# Side-chain swaps in a minibinder against PilP

The target is the type IV pilus biogenesis protein PilP from Pseudidiomarina.

Target sequence: MMTIMTTCLVMSMGSVQATEATLAQLRTSELQERLAQTEAKRLQLELQMAQARHAMQQLRPTPTLTQIEQELAATELVSVVTDATGSVVVLRYRDELIRLRAEQLGAYDLFAEVHPDKVRLKRLGYFRDLPMTELW

Starting binder sequence: HKLRRLNEKDIELIAYFKLLDGTQIFIVLMKNRVLIKIIENGEVEFYDFEPSDETRQKIKDFIQEFLR

The two are predicted to dock like this:
């Protein structure tokens, strides 16, 4: 046990540091390409949202409780960004991309709570948990 | 099991994205370290590196534009 732990530690410190630095340099350009691809896909999403596909959802002047449950069930989590000032949550809600600041009432009376593995989305006494894969 | 511990005091920004094609991206921006996890088509890629100032700013610009 001690020999196995010592061997793994030594290999990890010496080999991992050298490999990690080389890998990080090689992957920096790949990462930049992936970030550019992600931004292009985000713009494509925004263009799709700008189309009139969500116009049908604008025809709902007064939601019922059944409609609230259906809208929560159809909501997709798009993004969560957290910094020192708090969290911002982006949802696809009724084919519309909306932004909510966590722990504050936002558009459509939605209220988002950010947890390590999910976002709890609340509206009018109903809630739904939107899962995230854990960071690690 | 875990290779490194995260110090929460060093974290400046955490971002999660789920793209239309189902790709998931996690970014943890620290003072002198960036952790990125990309999940695409069930495959996981992981980056853990010390960014140049240019790369760090590009990551921040990407995330901040999403918040606008």
């Amino acid at each position: 046990m001690m020999t196995i732990m010592t061997t793994c530690l030594v290999m990890s410190m010496g080999s991992v540091q050298a490999t990690e630095a080389t890998l990080a340099q090689l992957r920096t350009s790949e990462l930049q390409e992936r970030l550019a691809q992600t931004e292009a896909k985000r713009l494509q999403l925004e263009l799709q949202m700008a189309q009139a596909r969500h116009a049908m959802q604008q025809l709902r002047p007064t939601p019922t409780l059944t409609q609230i449950e259906q809208e929560l069930a159809a909501t997709e989590l798009v993004s969560v960004v957290t910094d020192a000032t708090g969290s911002v949550v982006v949802l696809r809600y009724r084919d519309e991309l909306i932004r909510l600041r966590a722990e504050q009432l936002g558009a459509y009376d939605l209220f988002a709570e950010v947890h390590p593995d999910k976002v709890r989305l609340k509206r009018l006494g109903y809630f739904r948990d939107l899962p995230m894969t854990e960071l690690w | 099991h875990k290779l490194r511990r995260l110090n929460e005091k060093d974290i400046e920004l955490i971002a999660y994205f789920k793209l239309l094609d189902g790709t998931q991206i996690f970014i943890v921006l620290m003072k002198n370290r960036v952790l990125i996890k990309i999940i695409e088509n069930g495959e996981v890629e992981f980056y853990d590196f010390e960014p140049s100032d240019e790369t760090r700013q590009k990551i921040k610009d990407f995330i901040q534009e999403f918040l606008r």

Every structure and effect reported here comes from a computed prediction of the interface, not from measurement.

## L35V

The first candidate shortens binder L35, a strand 3 residue that rests against target W136. The binder with L35V is predicted to match the starting design, which remains the baseline.

V35 has no lasting target contact, and binder F46 also leaves W136, while binder Q24 and K37 gain hydrogen bonds to the target backbone. The leucine's contact appears dispensable.

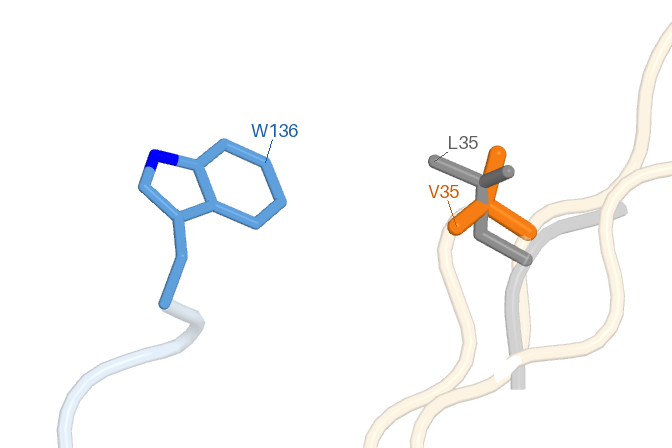
L35V beside target W136, with the old side chain in gray, the new one in orange and target residues in blue. Here and below, any dashes link polar atoms that lie close in one sampled model; only those that persist from model to model count as bonds in the text.

## R68H

The binder's last residue, R68, only grazes target R99. In our computational screen, R68H is predicted to leave binding essentially unchanged, so the baseline stands.

The pose shifts, and binder H68 and L67 form backbone hydrogen bonds to R99 as binder L35 and F46 lose target W136. These changes may offset each other.

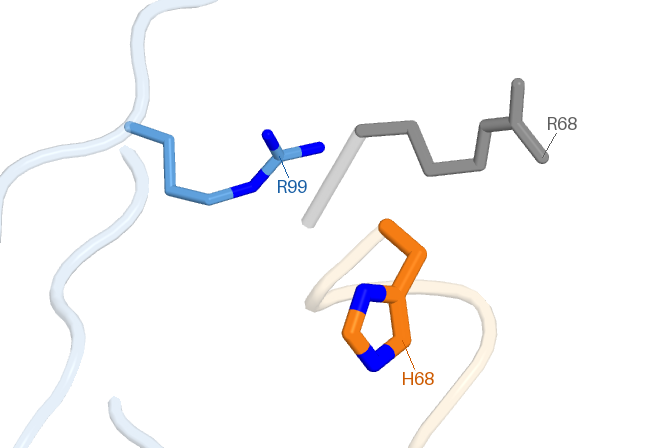
R68H with target R99.

## Y16D and V28K

On strand 1, binder Y16 lies against target L77, S79 and M132, and its backbone hydrogen-bonds to S79 and V80. Binder V28, on strand 2, touches target L135. Of the baseline and this double swap, the better predicted binder is the baseline, by far.

The candidate has no reliable pose. Placing charges against a largely nonpolar surface may be costly, but neither swap can be blamed alone.

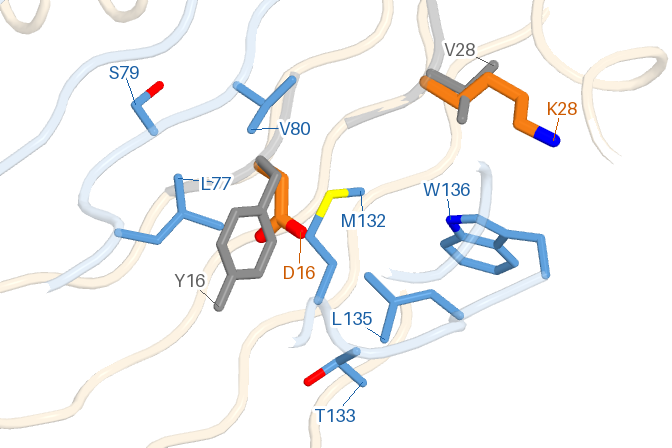
Y16D and V28K among target L77, S79, V80, M132 and L135.

## A15L and D21E

Binder A15, on strand 1, lightly touches target V80 and V81, while binder D21 sits in a loop without a persistent partner. The complex with A15L and D21E is modelled as far less tight than the baseline, and both swaps are dropped.

No dependable arrangement emerges. Leucine may crowd the paired binder and target strands, although D21E could also contribute.

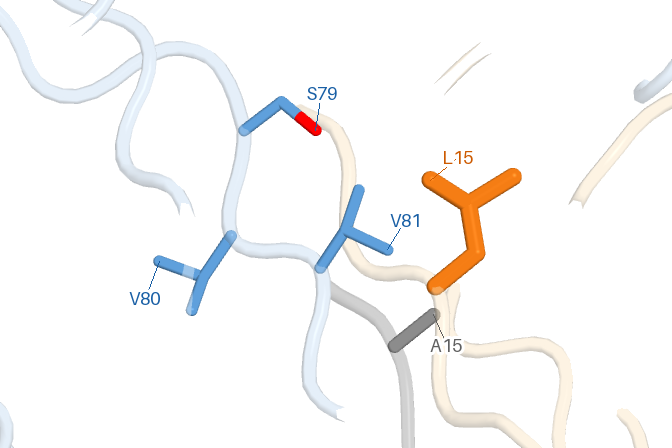
A15L facing target S79, V80 and V81.

## F66D

Binder F66, in the helix, hydrogen-bonds through its backbone to target R99. The binder with F66D is expected to perform about like the baseline and is not kept.

D66 forms a salt bridge with target R42, and binder L19, L20 and T23 reach target R42, M49 and K41, respectively. Binder Y16 loses its bond to target S79. The added contacts bring no evident net benefit.

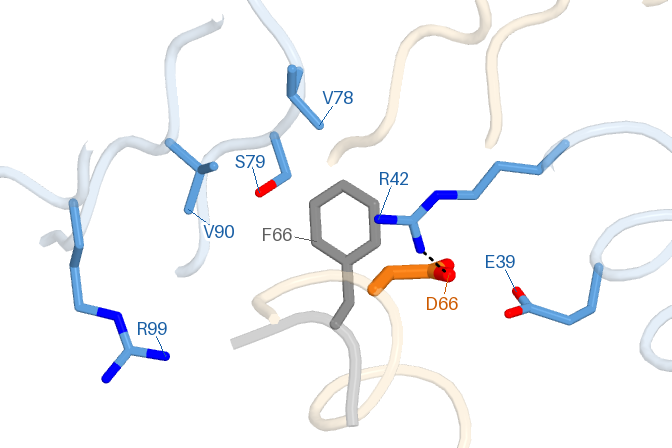
F66D with nearby target residues, including R42, V90 and R99.

## I14K

Binder I14, on strand 1, pairs backbone to backbone with target T82. Our screen predicts about the same binding with I14K, so isoleucine stays.

The pose shifts, but K14 preserves the pairing. Main-chain hydrogen bonds need no particular side chain, which may explain the tolerance in this background.

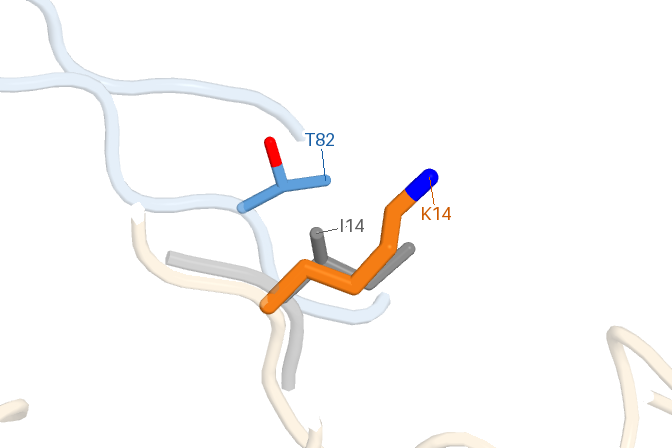
I14K at target T82, with the old binder laid onto the new pose.

## L35D

This candidate puts an acid at binder position 35, where leucine touches target W136. Between the baseline and L35D, the prediction favors the baseline.

The variant cannot be placed confidently. Since valine is tolerated without touching W136, the likely problem is a charge where the binder's sheet or interface prefers a nonpolar group.

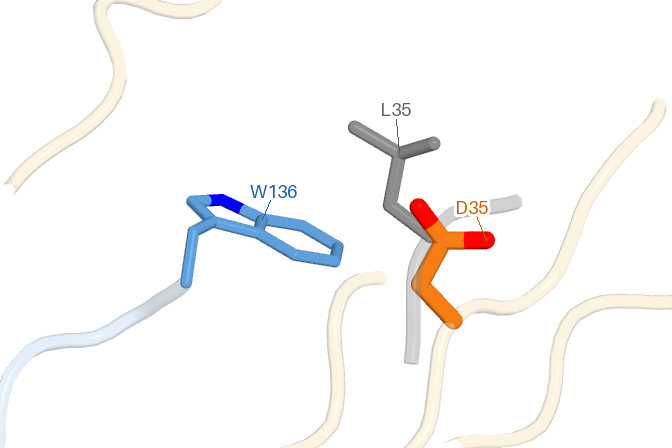
L35D near target W136.

## L3F and L20K

Both swaps lie in binder loops, where L3 has no regular target contact and L20 just brushes target R92. The resulting complex is predicted to bind more tightly, and this candidate becomes the baseline.

F3 settles against target L135, while binder L35 loses target W136. K20 lies along R92 despite their shared positive charge. The new aromatic packing is a plausible source of the gain, but the swaps are not tested separately.

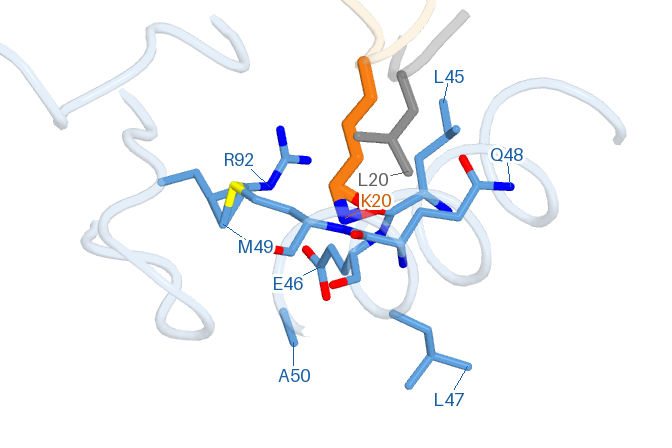
L20K with target R92 and the target stretch from L45 to A50.

## L67F

Near the end of the helix, binder L67 contacts target V81, D83 and V88. The binder with L67F is predicted to underperform the baseline and is set aside.

F67 keeps those partners and adds target T82. The pose moves, restoring binder L35 to target W136 but separating binder F3 from target L135. The larger ring may fit only by displacing the binder.

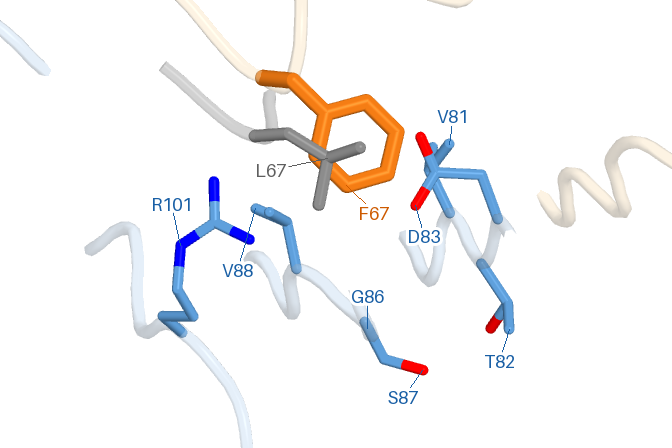
L67F against target V81, T82, D83 and V88.

## K37Y

Binder K37, on strand 3, hydrogen-bonds to the backbone of target E134 and L135 and leans on L135. In the screen, K37Y is predicted to strengthen binding, and it joins L3F and L20K in the baseline.

In a shifted pose, Y37 packs against L135 without the lysine's hydrogen bonds, and binder R68 loses its bond to target R99. A broad ring probably suits this nonpolar patch better than a flexible, charged chain.

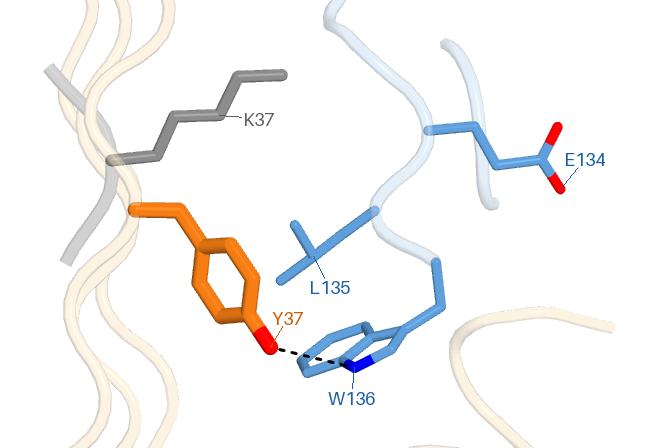
K37Y beside target E134, L135 and W136.

## L67F in the Y37 background

In the current baseline, binder L67 touches target V81. Of the baseline and its L67F variant, the stronger computed binder is the baseline, so leucine stays.

F67 reaches target V81 and V88, and binder R68 regains its bond to target R99, but the pose shifts again. Losses in both backgrounds suggest that this site suits leucine's size and shape better.

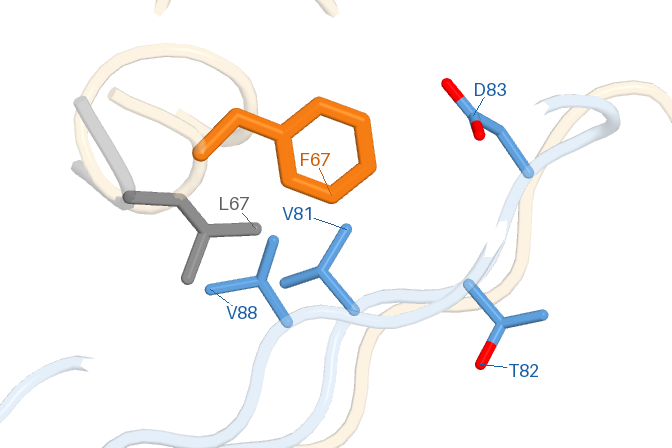
L67F near target V81 and V88, with the old binder laid onto the new pose.

## I14K in the Y37 background

Binder I14 still pairs with the backbone of target T82. With I14K, the complex is predicted to bind far less tightly than the baseline, and the swap is rejected.

K14 retains the pairing and presses against target T82 and W136. As the pose moves, binder L13 trades target V81 for D83, and binder Q24 loses its bond to the backbone of target T133. This rearrangement may explain why a previously tolerated swap is now costly.

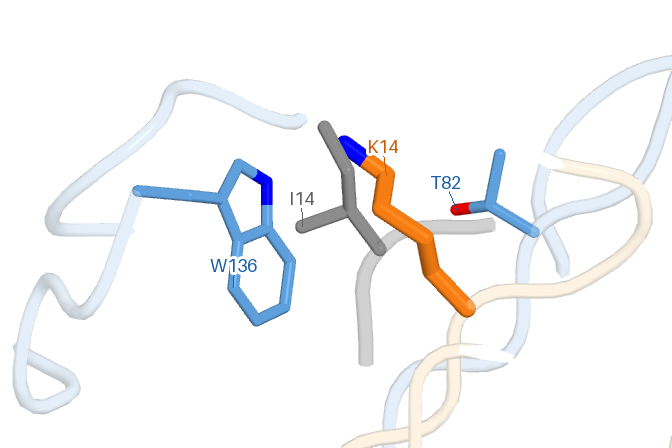
I14K with target T82 and W136.

## F3W and Y47S

Binder F3 rests on target P116 in this baseline, while binder Y47, on strand 4, has no consistent target partner. The binder with F3W and Y47S is modelled as roughly equal to the baseline, and neither swap is carried forward.

The pose shifts, W3 only skims target L135, and S47 makes no stable contact. The contacts do not explain why reduced packing costs so little.

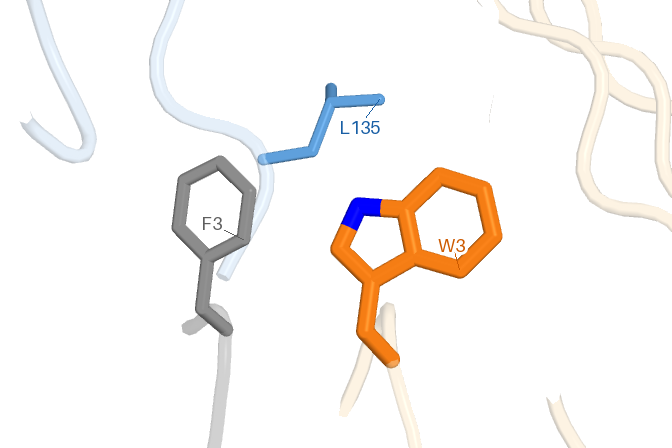
F3W near target L135, with the old binder laid onto the new pose.

## Y16K

Binder Y16 now touches target L77, V80 and M132, with backbone hydrogen bonds to S79 and V80. Our screen predicts stronger binding with Y16K, which enters the baseline.

K16 keeps those backbone bonds and lies against target M132 and W136. In the altered pose, binder F26 also gains M132 and W136, and binder I39 gains target L135. Lysine's slender chain may let the target's tail settle closer to the binder's sheet. The earlier Y16D and V28K result therefore probably does not reflect a need for the ring.

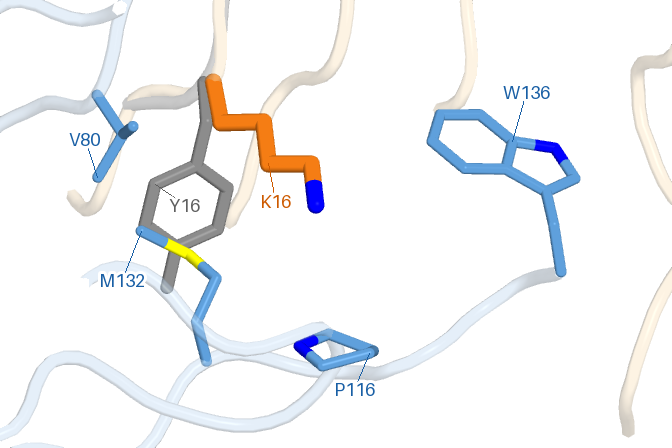
Y16K among target V80, P116, M132 and W136, with the old binder laid onto the new pose.

## F17Y

Binder F17, on strand 1, sits against target L26 and S79. Between the baseline and F17Y, the baseline is the better predicted binder by a wide margin and is retained.

Y17 keeps S79 but loses L26, and the pose changes. Binder F49 gains target L31, but binder F3 leaves target L135 and binder Y37 loses a hydrogen bond to target W136. The added hydroxyl may be hard to accommodate in a snug, mostly nonpolar site.

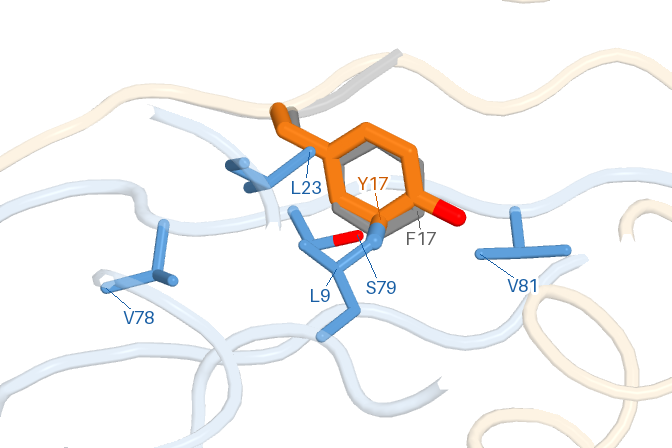
F17Y near target L23, V78, S79 and V81, with the old binder laid onto the new pose.

## Q24A and Y47V

Binder Q24, on strand 2, hydrogen-bonds to the side chain and backbone of target T133, while binder Y47 scarcely reaches target A18. The complex with Q24A and Y47V is expected to be much less tight than the baseline, so neither swap is kept.

No trustworthy pose results. Losing glutamine's hydrogen bonds is the likelier cause, since serine at position 47 is tolerated alongside F3W, but Q24A is never tested alone.

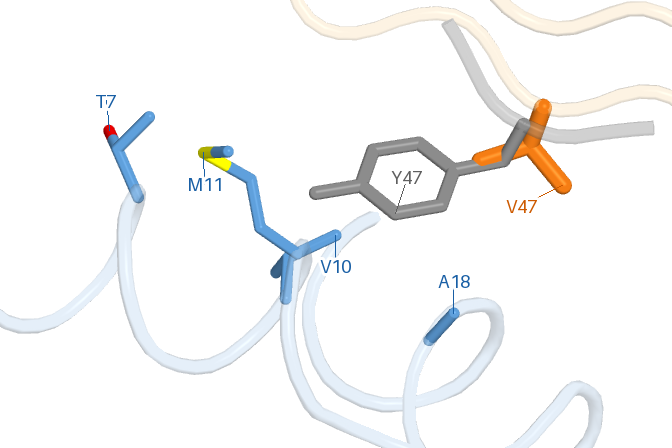
Y47V near target T7, V10, M11 and A18, with the variant laid onto the earlier design's pose.

## The design with L3F, Y16K, L20K and K37Y

The best design overall carries these four swaps. It has a confidently modelled interface and is predicted to bind far better than the starting binder.

Final binder sequence: HKFRRLNEKDIELIAKFKLKDGTQIFIVLMKNRVLIYIIENGEVEFYDFEPSDETRQKIKDFIQEFLR

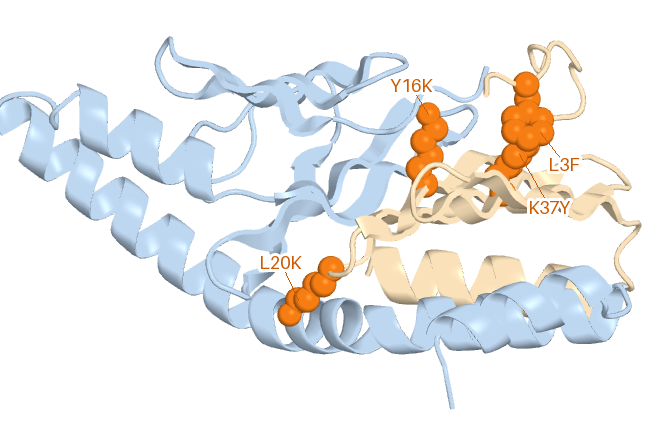
The whole final complex, with the target in pale blue, the binder in pale orange and side chains that differ from the start as orange spheres.

## What PilP wants from a binder

The predictions favor a strand whose backbone, at binder positions 14, 16 and 18, pairs with target T82, V80 and V78. Around it, they prefer isoleucine at binder position 14, phenylalanine at 17 and leucine at 67, with a small residue at 15 as the cautious choice.

They also favor a sheet that cradles the target's tail from M132 to W136. Binder F26, V28 and I39 supply nonpolar surface, helped by an aromatic ring at 37 and lysine's long chain at 16. Binder F3, K20 and the hydrogen-bonding Q24 look worth keeping, though their support comes from paired swaps.

The predictions disfavor an acid at binder position 35, a hydroxyl on the ring at 17, phenylalanine at 67, and the pairs Y16D with V28K, A15L with D21E, and Q24A with Y47V. Lysine at 14 is disfavored in the later background, so a tolerated swap needs rechecking whenever the baseline changes.